Antibody Changes Against a Helix-Turn-Helix Protein from Alphaproteobacteria

Target sequence: MTPDQVLSIREALDLTQAELASVMGYGKAVRVSELERGARKPSPAAERLLKAYAAGYRPDDWPKVVSKKGADNG

Starting antibody, numbered sequentially along each chain: VH: QVQLQQSGAEVKKPGSSVKVSCKASGGVFFLTVVSWVRQAPGQGLEWMGGIIIVLDKANYAQKFQGRVTITADESTSTAYMELSSLRSEDTAVYYCAQRHQLHPNKTYWGKGTLVTVSS VL: SYVLTQPPSASGTPGQRVAISCSGSNSNLGRFEIHWYQQLPGAAPKLLIYSNSNRPSGVPDRFSGSNSGTSASLAISRLQSEDEADYYCAAVDLILGGEVFGGGTKVTVL

Here is the predicted structure of the unmutated complex.
Amino acid sequence: MTPDQVLSIREALDLTQAELASVMGYGKAVRVSELERGARKPSPAAERLLKAYAAGYRPDDWPKVVSKKGADNG
Amino acid sequence: QVQLQQSGAEVKKPGSSVKVSCKASGGVFFLTVVSWVRQAPGQGLEWMGGIIIVLDKANYAQKFQGRVTITADESTSTAYMELSSLRSEDTAVYYCAQRHQLHPNKTYWGKGTLVTVSS
Amino acid sequence: SYVLTQPPSASGTPGQRVAISCSGSNSNLGRFEIHWYQQLPGAAPKLLIYSNSNRPSGVPDRFSGSNSGTSASLAISRLQSEDEADYYCAAVDLILGGEVFGGGTKVTVL
């Protein structure tokens, strides 16, 4: 998975780097920034989770869209 | 925005195979599902199968299971459909359709590829 | 083996409302996202309605869709001559990932 693919997944999910870090189990947004810059490769587990999110999987703790009330149904 | 370019028309003999290509330009190919849908002369649309690019996972309609293979090459943004053991009833226009996995309003269709199976 | 059934034809005069039903082989249509496609004569299909009721940019607001969970419908209000086309519902299985098309409805503008 390339840095551009990680960025494209995050943008398509409509998430900030901090929000994606949270659902990836990372402690800080910089972990996502490193993947998107190519400073670090995603682990095999991280790559699988990114693919699952891109394919529509949503865990129960998925961030709510603050500007849209319908997002809490997901 | 997204343009889908399909390979040209083909004339085939019964028992042979055909492979149709669908090249995408624009958009984000790896976040898409590419479906193959055929339409026999004067008939309706029939879904054959599709491929989820990010998963590299193809699904097939039961009618075509065992005769159709759907693949993709992410490096060229191209999807392929191969139909084997051709018969005259396989004469149809074959469409590729691309849908964004997360934004279904981003759905685009190729212009179709006529495959004629003459006995 | 899920089947979608549409009427084979529908007609109206300009300005009228035409509705096209799309019913499944069982009552559990709600597990699917229903899309509608317009196919003008000699053209490839075009997305008309996505995810039951949403209109893509560029589709006139006289086209509307619904899914009650047991039946889906496309309505064309203020019918115009350019609406003469074939219309297909398609069910996307949210669980299995497959797709099925209805048989299509030819709309004639009289």

All structures and outcomes here are computational predictions of the interface, not measurements.

Trial 1. Q: What happens with heavy-chain V28I+V33T and light-chain N28D+G98I? A: The variant is a better predicted binder than the start and becomes the template. In CDR-H1, V28 only grazes target S8, whereas the larger isoleucine rests against it. The other positions make no lasting target contact before or after. Closer packing may explain the gain, though no change is tested alone.

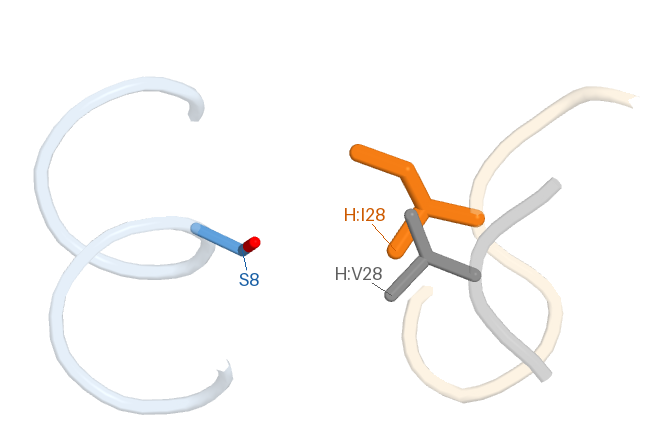
Heavy-chain V28I beside target S8, with the old side chain gray, the new one orange and the target blue. Each close-up shows one of several predicted models, with close polar atoms joined by dashes; a bond that most other predictions lack is treated as absent in the text.

Trial 2. Q: How does heavy-chain F30R fare? A: It ranks far lower, so the template stays. F30 in CDR-H1 lies against Q5 and I9 on a target helix, while the arginine variant cannot be placed reliably. A flexible, charged side chain is probably a poor partner for the hydrophobic I9.

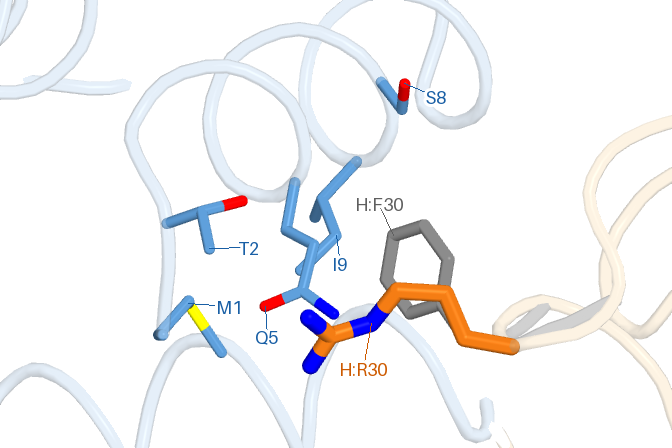
Heavy-chain F30R laid onto the template's pose, near target Q5, S8 and I9.

Trial 3. Q: What about heavy-chain I28V+F30L with light-chain Y50H+L94E? A: The set is predicted to be very damaging and is dropped. Heavy-chain L30 still meets target Q5 and I9, but V28 only skims S8, and heavy-chain L102 loses target A54. Light-chain 94 gives up a faint contact with target A55, and framework position 50 stays marginal. Smaller CDR-H1 side chains may fit more loosely, but the blame cannot be divided.

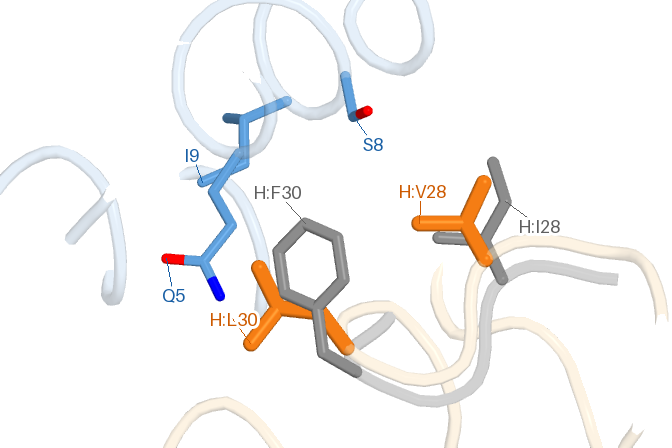
Heavy-chain I28V+F30L with target Q5, S8 and I9.

Trial 4. Q: What does heavy-chain F30H do? A: It gives a much poorer predicted binder and is not kept. Histidine retains target Q5 but loses I9, and heavy-chain I28 comes away from target S8. A smaller, more polar ring apparently cannot replace phenylalanine's hydrophobic face.

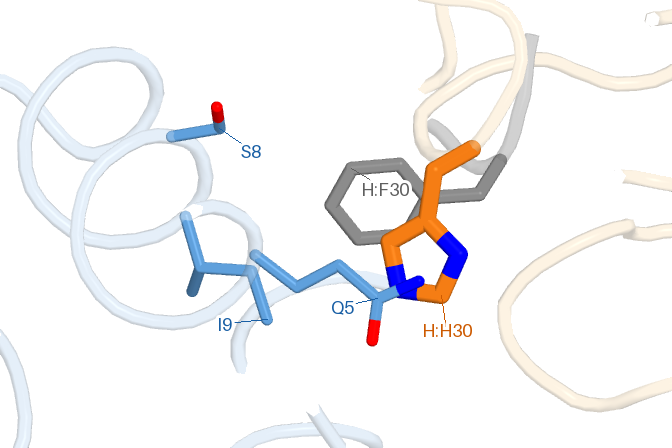
Heavy-chain F30H with target Q5, S8 and I9.

Trial 5. Q: Where does heavy-chain V54L+L102I with light-chain Y50A+I95R rank? A: About level with the template, which stays. In CDR-H3, I102 keeps leucine's contacts with target A12, L13 and A54, while L54 in CDR-H2 holds target K51 but loses A54. Light-chain 50 loses its faint contact, and 95 remains peripheral. Heavy-chain I28 and L55 also lose packing, and Q101 its hydrogen bond. The contacts do not explain why these losses are tolerated.

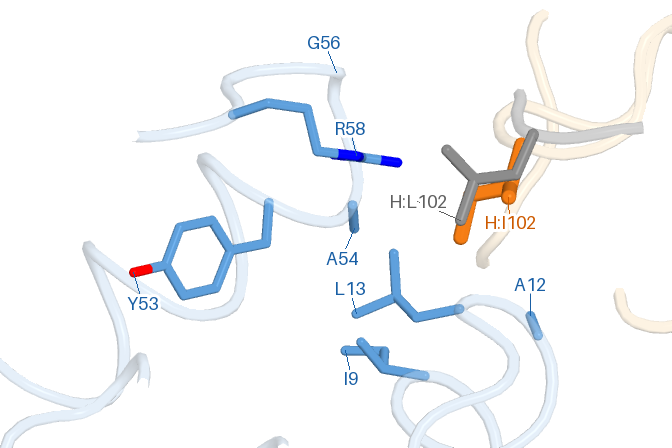
Heavy-chain L102I among target A12, L13 and A54.

Trial 6. Q: What follows from heavy-chain I28M+V54T+L55I+L102S? A: The design ranks far lower and is set aside. In the template, these positions cover target S8, A12, L13, K51, A54 and A55; the variant has no dependable binding arrangement. Polar threonine and serine may suit this largely nonpolar surface badly, though neither is tested alone.

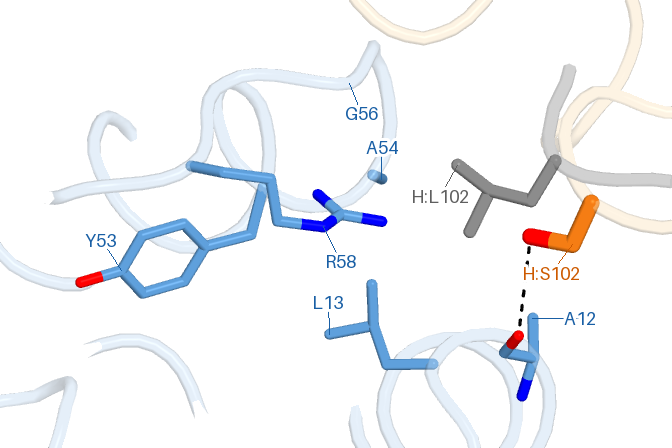
Heavy-chain L102S near target A12, L13 and A54.

Trial 7. Q: What is the effect of light-chain I95L? A: It is predicted to be advantageous and joins the template. Isoleucine in CDR-L3 only brushes target A55 and G56, whereas leucine settles against G56, just past the end of a helix. Leucine branches farther from its backbone, which may help it reach the flat surface a glycine leaves exposed.

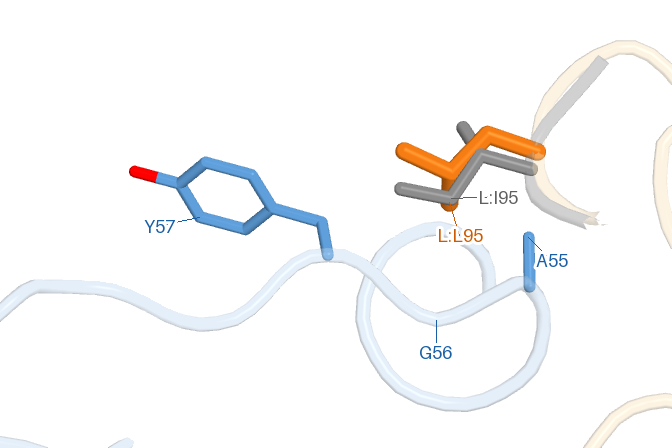
Light-chain I95L beside target A55, G56 and Y57.

Trial 8. Q: How does light-chain E33D compare? A: It ranks higher and is carried into the template. Neither acid at this CDR-L1 position contacts the target steadily, but light-chain L95 now also leans on target A55. The benefit therefore seems indirect, perhaps through the shorter side chain letting neighboring loops settle.

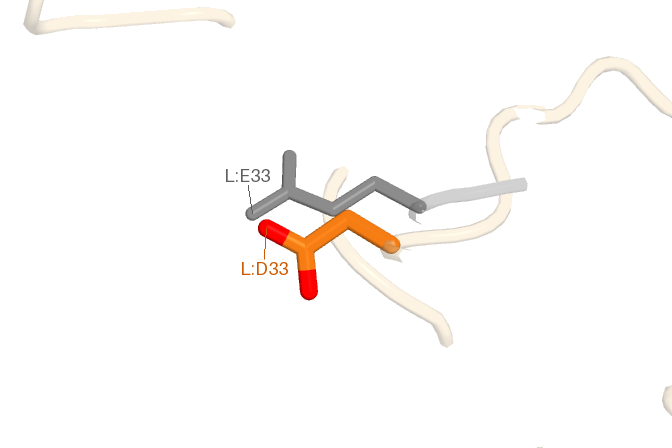
Light-chain E33D, with no target residue close enough to draw.

Trial 9. Q: And heavy-chain L102F? A: This is a far poorer predicted binder, and leucine stays. The ring meets the same target residues, A12, L13 and A54, but contacts elsewhere rearrange. Heavy-chain L31 trades target S8 for A54, heavy-chain V54 gains target A55, and light-chain L95 loses it. The extra bulk probably disturbs how the surrounding loops sit.

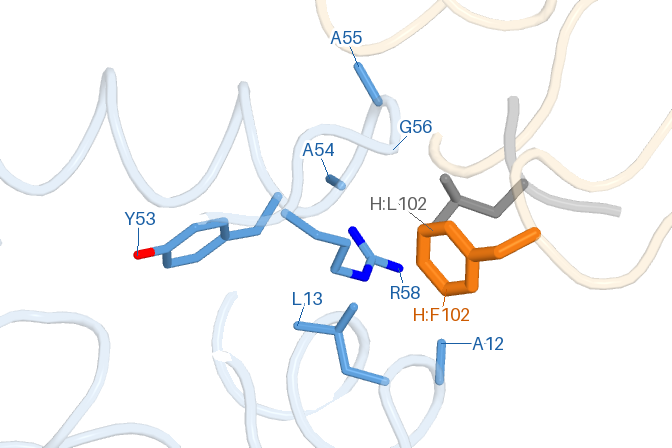
Heavy-chain L102F among target A12, L13 and A54.

Trial 10. Q: What comes of heavy-chain Q101G? A: The change is predicted to be severely damaging and is discarded. Q101 in CDR-H3 lies against target A55 and hydrogen-bonds to its backbone. Glycine does neither, and light-chain L95 loses A55 too. Glutamine's amide seems well suited to the exposed backbone at a helix end, and glycine may also loosen the loop.

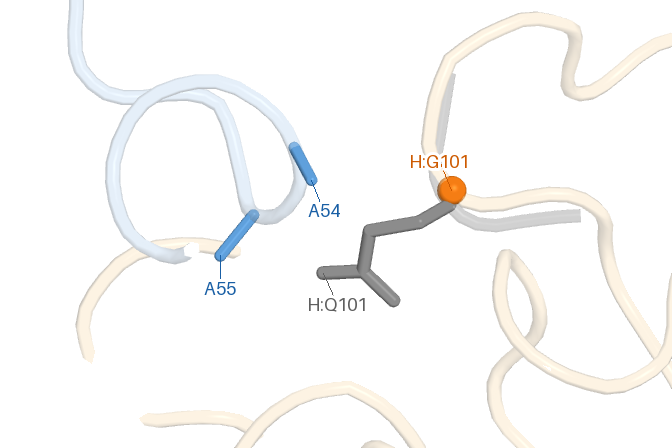
Heavy-chain Q101G beside target A54 and A55.

Trial 11. Q: How do heavy-chain I28V+L55V+L102I and light-chain L95Y fare together? A: They rank far below the template and are not adopted. On the heavy chain, V28 only grazes target S8, V55 has just a faint hold on K51 and A55, and I102 loses A54. Light-chain Y95 makes no lasting contact. Packing thins at every changed site, so the cost may be shared.

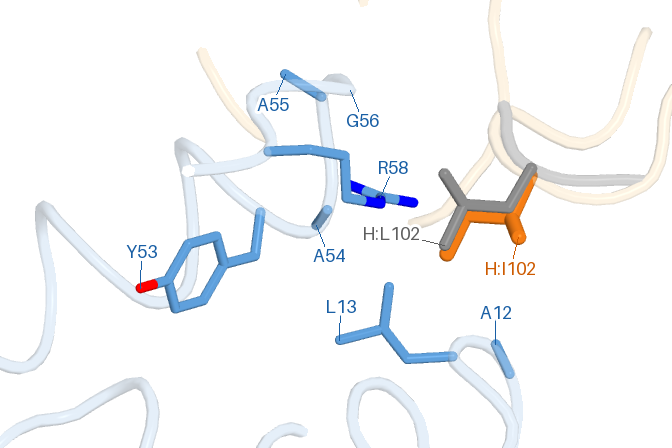
Heavy-chain L102I near target A12, L13 and A54.

Trial 12. Q: What does light-chain L95V bring? A: A much poorer predicted binder, so the template is unchanged. Valine loses leucine's contacts with target A55 and G56, the antibody shifts, and heavy-chain F30 loses a contact the template has with target S8. Valine is hydrophobic but probably too short.

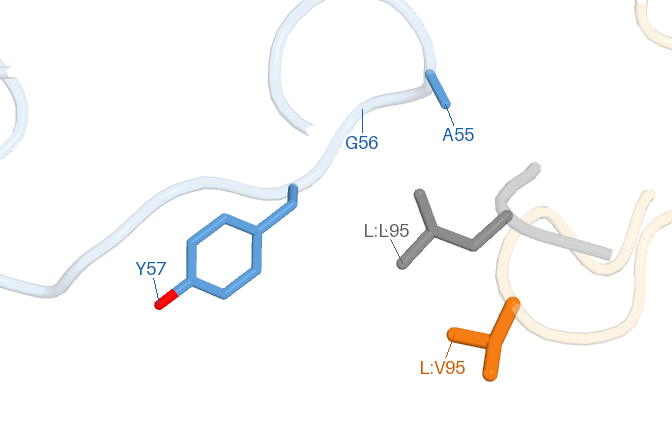
Light-chain L95V near target A55, G56 and Y57.

Trial 13. Q: What happens with light-chain L95I? A: It ranks lower, and leucine remains. Isoleucine keeps target G56 but lets go of A55. The two side chains are isomers, so this points to shape, in agreement with trial 7.

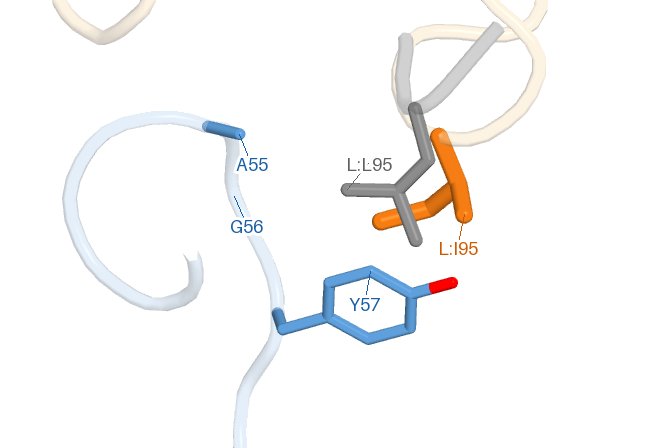
Light-chain L95I near target A55, G56 and Y57.

Trial 14. Q: What about light-chain L95S? A: Serine is predicted to be highly damaging and is not kept. It loses target G56 and scarcely reaches A55. A short, polar side chain likely leaves bare the surface that leucine covers.

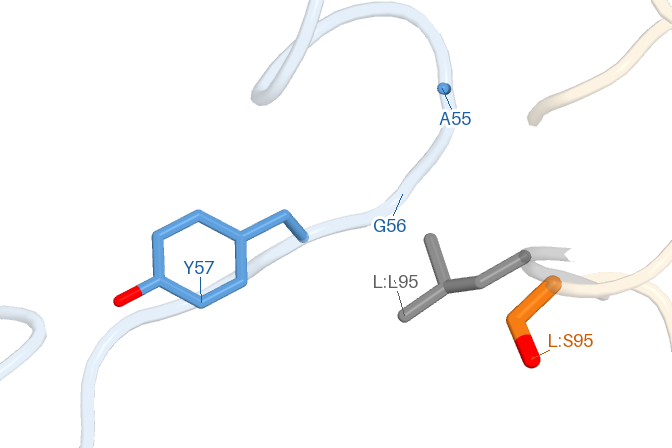
Light-chain L95S near target A55, G56 and Y57.

Trial 15. Q: Where does light-chain L95F stand? A: It is a poorer predicted binder, and the template holds. The ring rests on target G56 but misses A55. Hydrophobic bulk seems to preserve part of the interaction without matching leucine's fit.

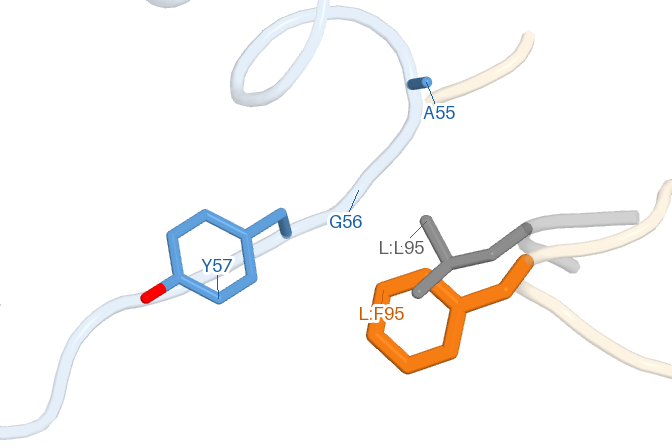
Light-chain L95F near target A55, G56 and Y57.

Trial 16. Q: What results from heavy-chain I28L+F30Y+L31D with light-chain L95F? A: The combination ranks far lower and is dropped. The original CDR-H1 residues cover target Q5, S8 and I9, and light-chain L95 covers A55 and G56; the variant's placement is uncertain. L95F is already unfavorable alone, and aspartate beside the hydrophobic target I9 plausibly adds to the cost.

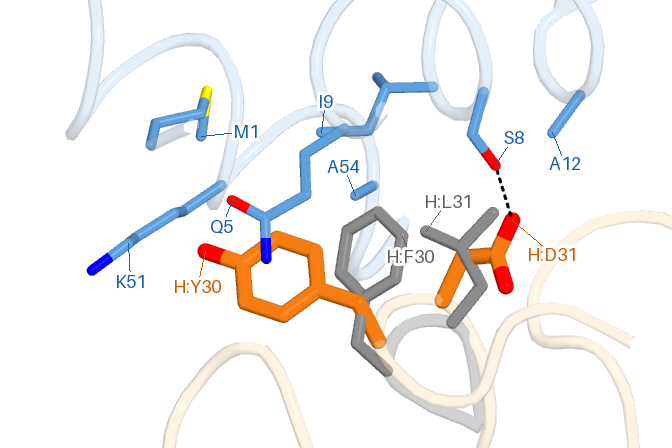
Heavy-chain F30Y+L31D near target Q5, S8 and I9.

Trial 17. Q: How does light-chain L95G fare? A: It is predicted to be very damaging, so leucine stays. With no side chain, glycine holds neither target A55 nor G56, which supports the idea that this position needs reach.

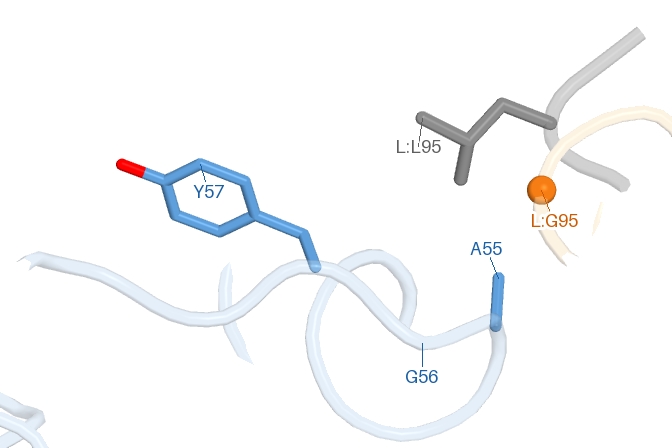
Light-chain L95G near target A55, G56 and Y57.

The best design is the template from trial 8, a far better predicted binder than the start, with a confidently modelled interface. It carries heavy-chain V28I+V33T and light-chain N28D+E33D+I95L+G98I.

Final sequence: VH: QVQLQQSGAEVKKPGSSVKVSCKASGGIFFLTTVSWVRQAPGQGLEWMGGIIIVLDKANYAQKFQGRVTITADESTSTAYMELSSLRSEDTAVYYCAQRHQLHPNKTYWGKGTLVTVSS VL: SYVLTQPPSASGTPGQRVAISCSGSNSDLGRFDIHWYQQLPGAAPKLLIYSNSNRPSGVPDRFSGSNSGTSASLAISRLQSEDEADYYCAAVDLLLGIEVFGGGTKVTVL

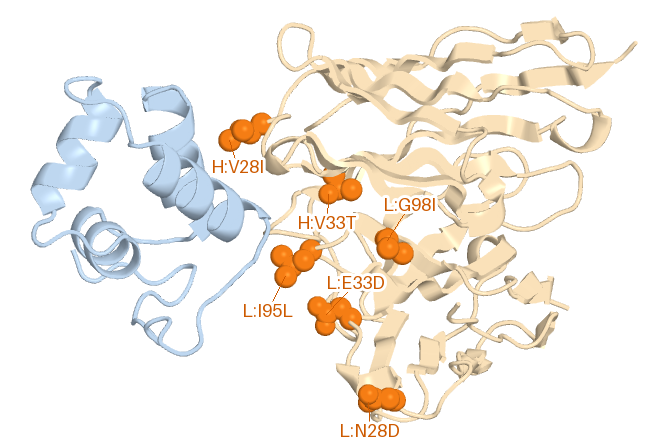
The final complex, with the target pale blue, the antibody pale orange and the changed side chains as orange spheres.

The predictions favor closely fitted hydrophobic side chains against this target. Heavy-chain I28, F30 and L31 cover target Q5, S8 and I9, with phenylalanine preferred to histidine or arginine at 30. Heavy-chain V54 and L55 cover target K51, A54 and A55. Heavy-chain 102 suits a medium aliphatic residue such as leucine against target A12, L13 and A54, while phenylalanine appears too bulky. Polar contacts go to the target's backbone, from heavy-chain Q101 to A55 and from heavy-chain H103 to A12, although H103 is never varied.

On the light chain, the predictions favor leucine at 95, spanning target A55 and G56, with aspartate at 33 apparently helping indirectly. They disfavor removing the heavy-chain Q101 side chain, putting polar or charged residues against target I9, and above all shortening light-chain 95, where even isoleucine and phenylalanine fall short of leucine.